Tuning an antibody against the TFIIS central domain

The target is the central domain of the yeast transcription elongation factor TFIIS: LRDQVLKALYDVLAKESEHPPQSILHTAKAIESEMNKVNNCDTNEAAYKARYRIIYSNVISKNNPDLKHKIANGDITPEFLATCDAKDLAPAPLKQKIEEIAKQNLYNAQGATIERS

The starting binder is an antibody Fv: VH: QVQLVQSGAEVKKPGASVKVSCKASGYTFTNSYIHWVRQAPGQGLEWMGWIKPKNGNTNYAQKVQGRVTMTADTSTSTAYMDLRSLRSDDTAVYYCARNRSREPFIVWGQGTTVTVSS VL: DIVMTQTPLSLSVTPGQPASISCKSSQSLLEDNRYNFLYWYLQKPGQPPQLLIYEASNRASGVPDRFSGSGSGTDFTLKISRVEAEDVGIYYCMQYLNDTITFGQGTKVEIK

Folding the sequences together gives this model.
């Protein structure tokens, strides 16, 4: 199951992305890793699948075309995706949440930038 | 329609510098890396490096490390490649190319001929 | 750096006949047992290169289905099932596994 989730995340994030493919693959791996850390696939498969459906459905949504770019840019972290409420991924709440994350300070943004280069 | 338009041909002497420009249009400049690739007469393709315009981060090929500086001006959507301490073996056509995750170098500039001669 | 080695370096083909180009990398280009970061380009005379195949086996948009890519890990092949006059040029393999890029030496394809 985990391998299929990783494949699906890579494919959907890489479609229409302008980032290097190894960067997108690394991001997809980080998202899947955080999903399994929060809801272990072996012991809590139902919650793991539910988290996958939340992430996937919002990434493919034509109502939120900027989400995949913000994930690829590091504006939205794998940790946030693994734990956020589904409603926080809608366009208006997401914009507010990104602004809050940006205010957390340079430390978090610097870490995310290093991982993506 | 995505386009990369490069500056015109340059003739330089050994020891000089050259700065080639690459103006992008038809996409969001800050969301994409710009790569530079050169090709000496009758030779193969040689990757020189990339720049990420959003934050200015660069990565240079070892062969040109220390002699090249890549920059980007987001206000004009223009990338630049500055190659210093020119030698005769730097004579080449210099290309910029835009990356896409699954289709790298899908769009290329028209090329800029740089000739280094005494 | 990852070294990319193409064979042959030159190929003369009768129109309508198949052609095959080999590319070997000095280290594996395979990630997650699935993704090979290997790419094929054609540079026609007087033009910049154009992408033919991405991730070893996928045709780029607008590329005829007579072009096919195969292979995994360190050994890759580009095949042209029936060579046409417009296919003349220099073919390059390229790796983009990490933050750096290297090209093969090129294979010149000519019509005899």
């Amino acid at each position: 199951l985990r391998d299929q989730v990783l494949k699906a995340l890579y494919d959907v994030l890489a479609k229409e992305s302008e980032h290097p493919p190894q960067s997108i693959l690394h991001t997809a791996k980080a998202i899947e890793s955080e999903m399994n850390k929060v809801n272990n696939c072996d012991t809590n498969e139902a919650a793991y699948k539910a988290r996958y459906r939340i992430i996937y459905s919002n990434v493919i949504s034509k109502n939120n075309p900027d989400l995949k770019h913000k994930i690829a840019n590091g504006d939205i972290t794998p940790e946030f995706l693994a734990t956020c409420d589904a409603k926080d991924l809608a366009p208006a709440p997401l914009k507010q949440k990104i602004e809050e994350i940006a205010k957390q300070n340079l430390y978090n943004a610097q870490g995310a930038t290093i991982e993506r280069s | 329609q995505v386009q990369l338009v490069q500056s015109g041909a340059e003739v330089k002497k050994p020891g000089a510098s050259v700065k080639v420009s690459c103006k992008a249009s038809g996409y969001t400049f800050t969301n994409s890396y710009i790569h530079w690739v050169r090709q000496a007469p009758g030779q193969g393709l040689e990757w020189m490096g990339w720049i990420k315009p959003k934050n200015g981060n660069t990565n240079y090929a070892q062969k040109v490390q220390g002699r090249v500086t890549m920059t980007a001006d987001t206000s004009t959507s223009t990338a630049y490649m500055d190659l210093r301490s020119l030698r005769s073996d730097d004579t080449a056509v210099y290309y910029c190319a835009r990356n896409r995750s699954r289709e790298p170098f899908i769009v290329w500039g028209q090329g800029t001929t740089v000739t280094v001669s005494s | 750096d990852i070294v990319m080695t193409q064979t042959p370096l030159s190929l003369s083909v009768t129109p309508g006949q198949p052609a095959s180009i080999s590319c070997k990398s000095s280290q594996s280009l395979l990630e997650d047992n699935r993704y090979n970061f290997l790419y094929w380009y054609l540079q026609k005379p007087g033009q910049p290169p154009q992408l033919l195949i991405y991730e070893a086996s996928n045709r780029a948009s607008g590329v005829p289905d007579r072009f096919s890519g195969s292979g995994s890990g360190t050994d890759f092949t580009l095949k042209i099932s029936r060579v046409e006059a417009e296919d003349v040029g220099i073919y390059y393999c390229m790796q983009y596994l990490n933050d750096t890029i290297t090209f093969g030496q090129g294979t010149k394809v000519e019509i005899k």

The site centers on a target loop, E16 to P20, and its flanking helices, which offer greasy surface at Y10, A14, P21 and L25 and charges at D3, D11 and K29. Target H69, N73 and D75 form a neighboring patch.

Binder residues are marked heavy or light and numbered sequentially along each chain, not by an antibody scheme. Each candidate is compared with its parent, the best design so far. All structures and binding effects here are computed, and only experiments could confirm them.

Problem: Is binding preserved in the heavy N99F + light F37S candidate?

Solution: Yes, predicted binding is essentially preserved, and the parent stays. In CDR-H3, heavy N99 only grazes the target loop, whereas phenylalanine lies against E18 through P21. Meanwhile, serine at light 37 gives up the ring's contacts with target P21, Q22 and L25. The gain and loss may cancel.

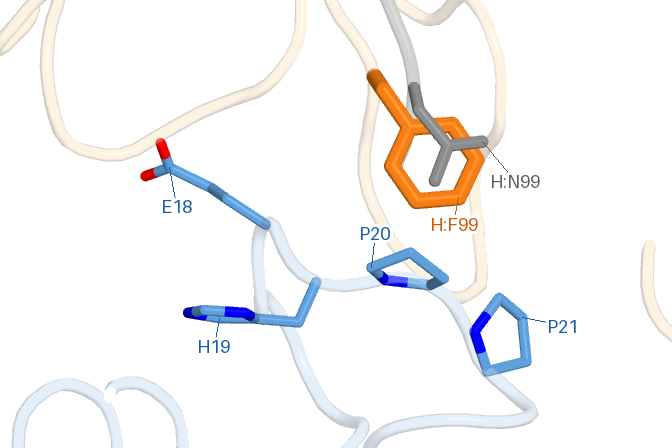
Heavy N99F beside target E18 to P21, with the old side chain gray, the new one orange and the target blue. Each close-up shows one of several predicted models, with close polar atoms joined by dashes; the text counts only contacts that most of the models share.

Problem: Does heavy N55Y + heavy N99Y + light Y39I do anything to binding at all?

Solution: Not really; the prediction is neutral, so nothing is kept. The new tyrosines only brush the target, heavy Y55 at N73 and heavy Y99 along the loop, while light 39 loses its faint touch on target P21. Extra bulk does not necessarily bring close packing.

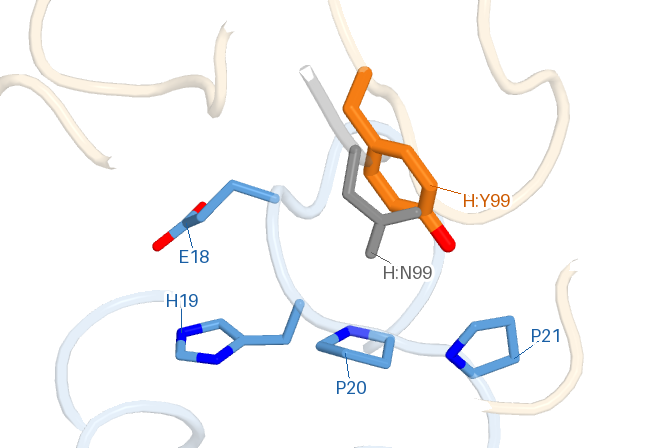
Heavy N99Y with target E18, H19, P20 and P21.

Problem: In what direction, if any, would heavy R98Y + light R34W + light F37D move binding?

Solution: Sharply downward in the prediction, and the candidate is dropped. In the parent, heavy R98 and light R34 form salt bridges with target E18 and D3, and light F37 covers target P21, Q22 and L25. The mutant cannot be placed reliably. Losing both bridges while bringing a charge to a greasy patch is a plausible cause.

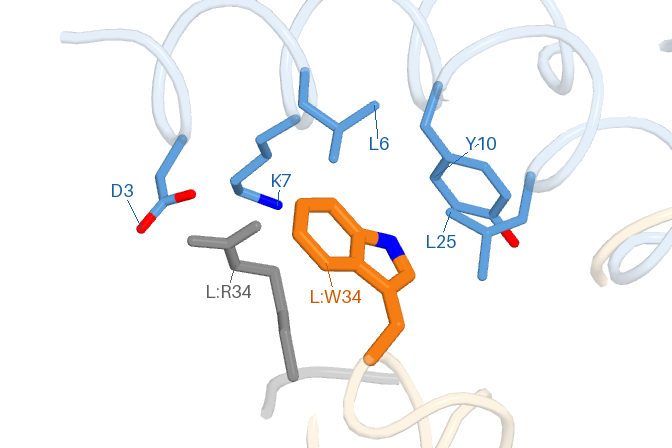
Light R34W with target D3, L6, K7, Y10 and L25.

Problem: Does binding survive heavy K54Y + heavy N99A?

Solution: It is predicted to survive and improve slightly, making this the new parent. Heavy 54, in CDR-H2, trades a salt bridge with target D75 for packing against N73. Heavy A99 just skims target E18, and heavy Y33 gains contact with target H19. Either mutation could account for the small gain.

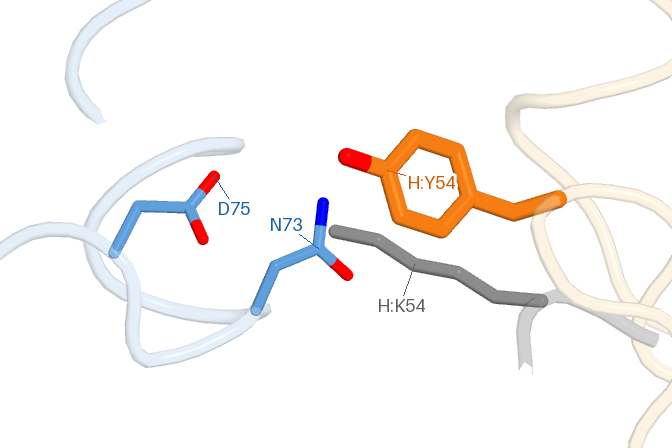
Heavy K54Y with target N73 and D75.

Problem: Does heavy K52N + light E31I + light D32M affect binding?

Solution: Yes, it greatly weakens predicted binding, and the parent stands. The original residues all touch the target: heavy K52 hydrogen-bonds to N73, light E31 rests against Q22, and light D32 pairs with K29. No dependable arrangement emerges for the mutant, but its hydrophobic CDR-L1 replacements may suit these polar partners poorly.

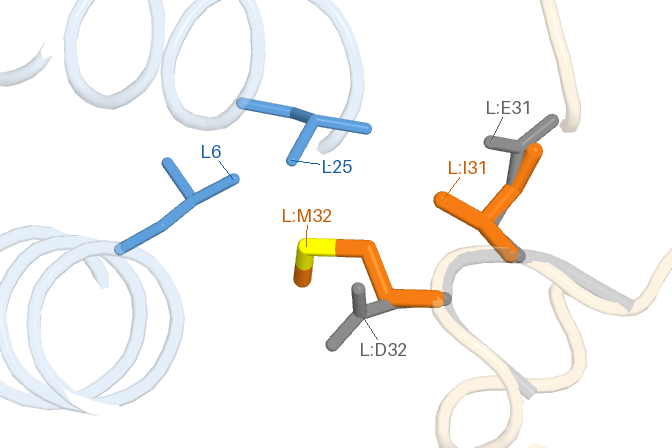
Light D32M + light E31I near target L6 and L25, with the old binder overlaid on the new pose.

Problem: Which way, if any, would heavy R102S + light E55W shift binding?

Solution: Far downward, by the computation, so both are discarded. Heavy R102 lies across target Y10 and A14 and bridges to D11, while light E55 hydrogen-bonds to target Y10. The new geometry is uncertain. Serine lacks arginine's reach and charge, and tryptophan may crowd the same spot.

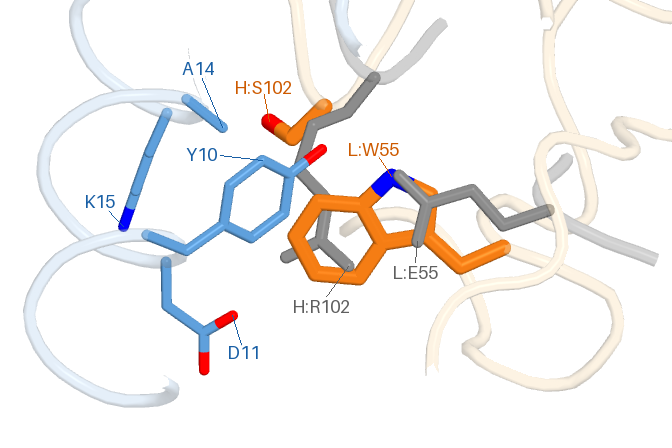
Heavy R102S + light E55W with target Y10, D11, A14 and K15.

Problem: Is binding retained with heavy S101V + light Y96F?

Solution: Yes, it is modelled as about equal, and the parent remains. Heavy S101 hydrogen-bonds to target S17 and H19; valine gives up those bonds and meets target P21 instead. Light 96 covers target P20 and P21 with or without its hydroxyl, suggesting that the ring does the work there.

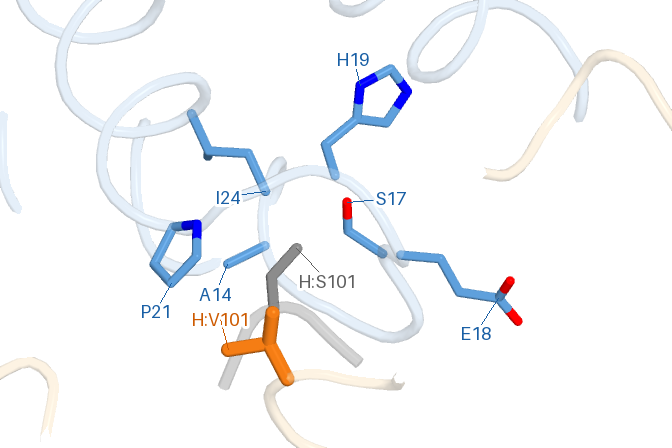
Heavy S101V with target A14, S17, H19, P21 and I24.

Problem: Does heavy Y33F + heavy S101T + heavy E103M make any difference to binding?

Solution: Yes, it greatly strengthens predicted binding, and all three carry forward. Heavy T101 keeps serine's hydrogen bonds to target S17 and H19 while adding contact with P21 and I24. Threonine has both a hydroxyl and a methyl, so it plausibly combines what serine and valine each offer.

Heavy F33 stays against the loop and gains a backbone hydrogen bond to target E18. Heavy 103 has no lasting target contact before or after, and light E55 loses its bond to target Y10. The credit belongs to the set.

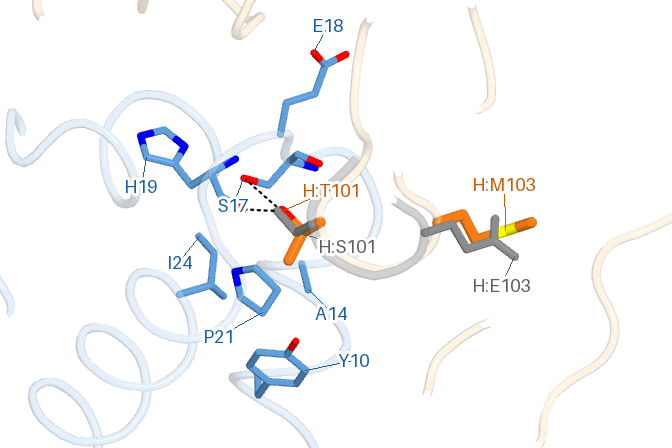
Heavy S101T + heavy E103M with target Y10, A14, S17, H19, P21 and I24.

Problem: Where, if anywhere, would heavy N31S + heavy K52N + heavy I106D take binding?

Solution: Steeply down in the model, so the parent is kept. Heavy 31 loses its hydrogen bond to target H69, and heavy 52 releases target H19 while holding N73. Heavy 106 sits off the interface. Elsewhere, heavy R98 and heavy F33 lose their bonds to target E18, suggesting that the combination unsettles the grip on the loop.

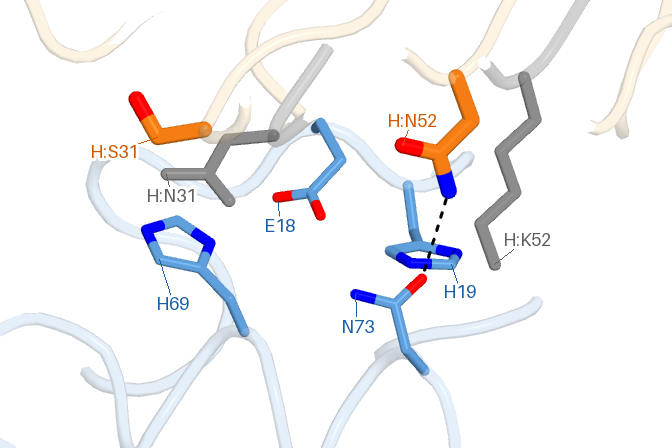
Heavy N31S + heavy K52N with target E18, H19, H69 and N73.

Problem: Is binding preserved with heavy N31E + heavy Y54K + heavy R100T?

Solution: Essentially yes, in the prediction, and the parent is unchanged. Heavy E31 stays against target H69 but now hydrogen-bonds to N73. Heavy K54 only skirts target N73 and D75, which tyrosine engages, and heavy T100 loses arginine's bond to the target E16 backbone. Those contacts appear replaceable.

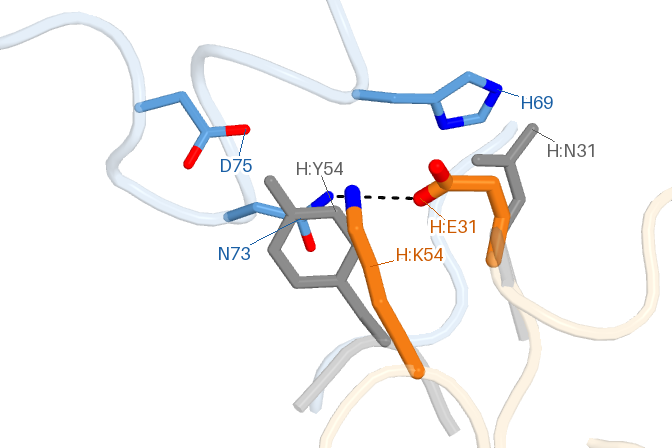
Heavy N31E + heavy Y54K with target H69, N73 and D75.

Problem: Does heavy F33Y + heavy T101S + light N33D change binding at all?

Solution: Yes, it weakens computed binding and is set aside. Heavy S101 keeps the hydrogen bonds but loses target P21 and I24. Heavy Y33 exchanges the backbone bond to target E18 for a bond to H19, and light 33 stays clear of the target. This supports the heavy F33 and T101 pair without separating their effects.

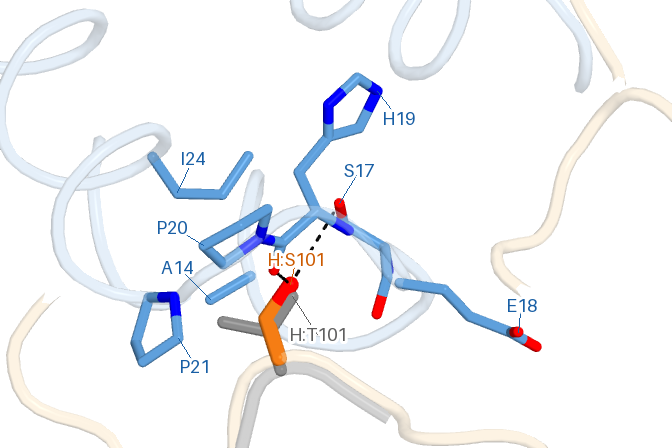
Heavy T101S with target A14, S17 to P21, and I24.

Problem: In what direction, if any, would heavy S32R + heavy R100T + heavy R102K push binding?

Solution: Slightly downward, as predicted by the model, so none is adopted. Heavy 32 goes from grazing target E18 to a salt bridge with E16, whose backbone heavy 100 releases. Heavy K102 keeps the bridge to target D11 but loses Y10, and heavy F33 loses much of its loop contact. The new charge pair apparently cannot repay those losses.

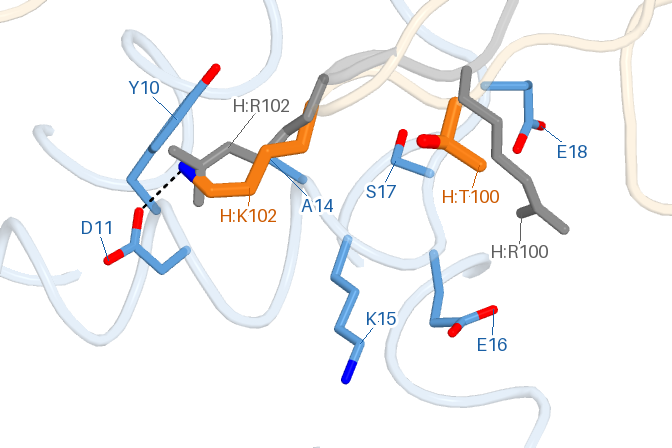
Heavy R102K + heavy R100T with target Y10, D11 and A14 to E18.

Problem: Does binding hold with heavy F33Y + heavy Y54S + heavy A99N?

Solution: Not quite; predicted binding dips slightly, and the parent stays. Serine at heavy 54 loses tyrosine's contacts with target N73 and D75. Heavy Y33 keeps its loop contacts and adds a bond to target H19, while heavy 99 remains marginal. A looser hold around target N73, which heavy K52 also releases, may explain the dip.

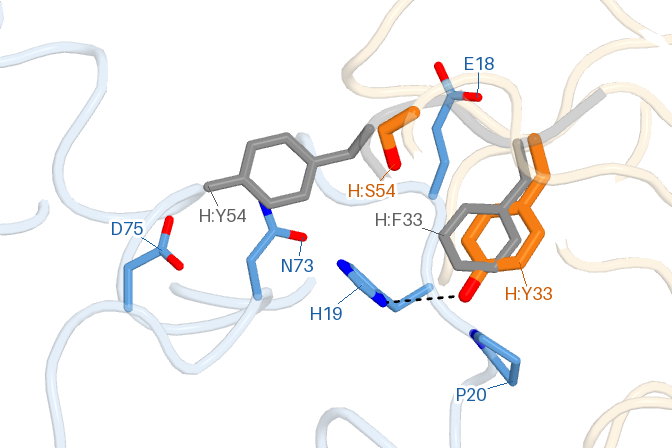
Heavy F33Y + heavy Y54S with target E18, H19, P20, N73 and D75.

Problem: Does heavy N31S + heavy P53A do anything to binding?

Solution: Yes, it strengthens modelled binding and becomes the parent. Local contacts do not explain why: heavy S31 gives up a hydrogen bond and packing at target H69, and neither residue at heavy 53 engages the target. Across the interface, light F37 and light N98 gain contacts with target Q22, so the antibody may settle a little differently.

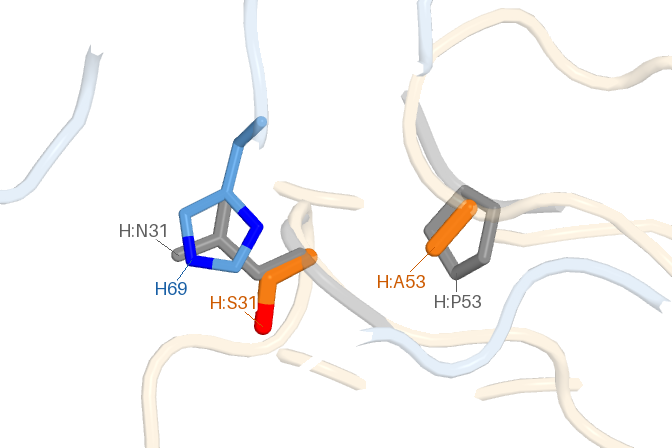
Heavy N31S + heavy P53A with target H69.

Problem: Which way, if any, would heavy A99Q + light D32G move binding?

Solution: A long way down in the prediction, and neither is kept. Heavy Q99 reaches the backbone of target E18 and H19, making hydrogen bonds that alanine's side chain cannot, but heavy F33 loses its bond to target E18. Glycine at light 32 removes the salt bridge and packing with target K29. That loss, crowding at the loop, or both could be responsible.

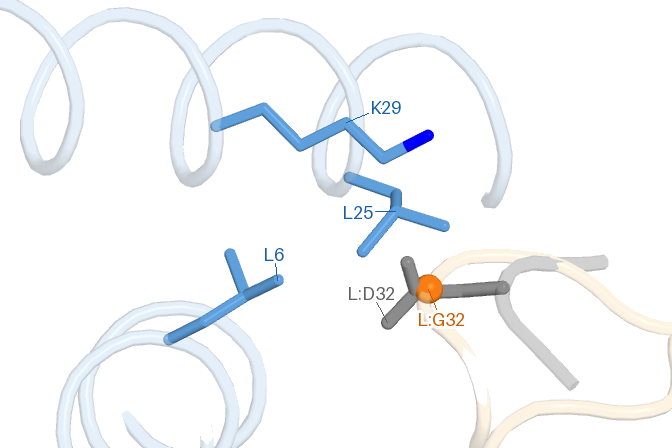
Light D32G with target L6, L25 and K29.

Problem: Is binding maintained with heavy F105L + heavy I106D + light T100S?

Solution: Yes, it is expected to be about the same, so the parent remains. None of these positions holds the target before or after. Indirect changes go both ways: heavy S32 gains a hydrogen bond to target E18, while the light chain loses some contact with target Q22 and K29.

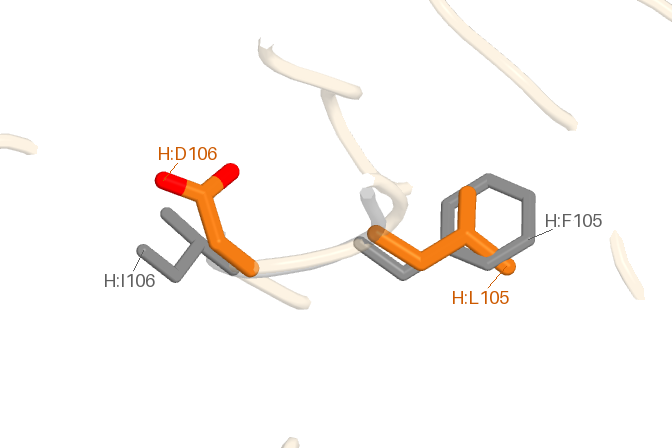
Heavy F105L + heavy I106D, with no target residue near enough to draw.

Problem: Does heavy K52N + light N33D + light T100S have any effect on binding?

Solution: Yes, it strengthens predicted binding, and all three are kept. Heavy N52 retains the hydrogen bond to target N73 and lets go of H19, while neither light position makes a stable target contact. The contacts leave the gain unexplained. Heavy K52N also appears in two much poorer candidates, a reminder that a group's result is no verdict on each member.

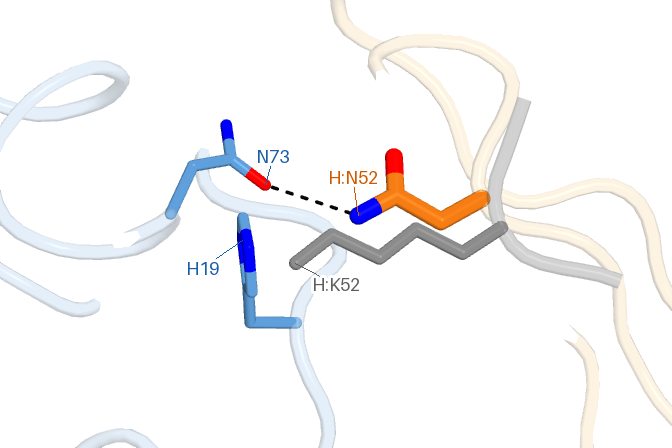
Heavy K52N with target H19 and N73.

This candidate is the best overall, with a confidently modelled interface and far better predicted binding than the start: VH: QVQLVQSGAEVKKPGASVKVSCKASGYTFTSSFIHWVRQAPGQGLEWMGWINAYNGNTNYAQKVQGRVTMTADTSTSTAYMDLRSLRSDDTAVYYCARARTRMPFIVWGQGTTVTVSS VL: DIVMTQTPLSLSVTPGQPASISCKSSQSLLEDDRYNFLYWYLQKPGQPPQLLIYEASNRASGVPDRFSGSGSGTDFTLKISRVEAEDVGIYYCMQYLNDSITFGQGTKVEIK

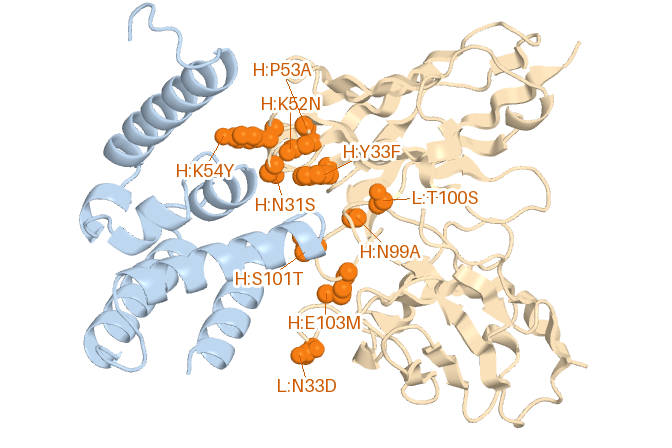
The final complex, with the target pale blue, the binder pale orange and side chains that differ from the start as orange spheres.

What does this target want? The predictions favor a close grip on its central loop. That means an aromatic ring at heavy 33 against target E18 to P20, arginine at heavy 98 for target E18, and threonine at heavy 101 to combine hydrogen bonding with hydrophobic contact. The best designs pair that threonine with heavy F33. Rings at light 35, 37 and 96 cover target Y10, L25 and the prolines P20 and P21.

Around this core, the predictions favor matched charges: heavy R102 with target D11, light R34 with target D3, and light D32 with target K29. Heavy Y54 and heavy N52 suit the patch at target N73 and D75, though this edge seems more forgiving, and alanine suffices at heavy 99.

The main thing to avoid is stripping the charge from heavy 98, heavy 102, light 32 or light 34. Every candidate that does so is predicted to bind far worse, although each carries other mutations too. Added bulk or new polar bonds bring no predicted advantage when established contacts on the loop and its flanking helices are given up in exchange.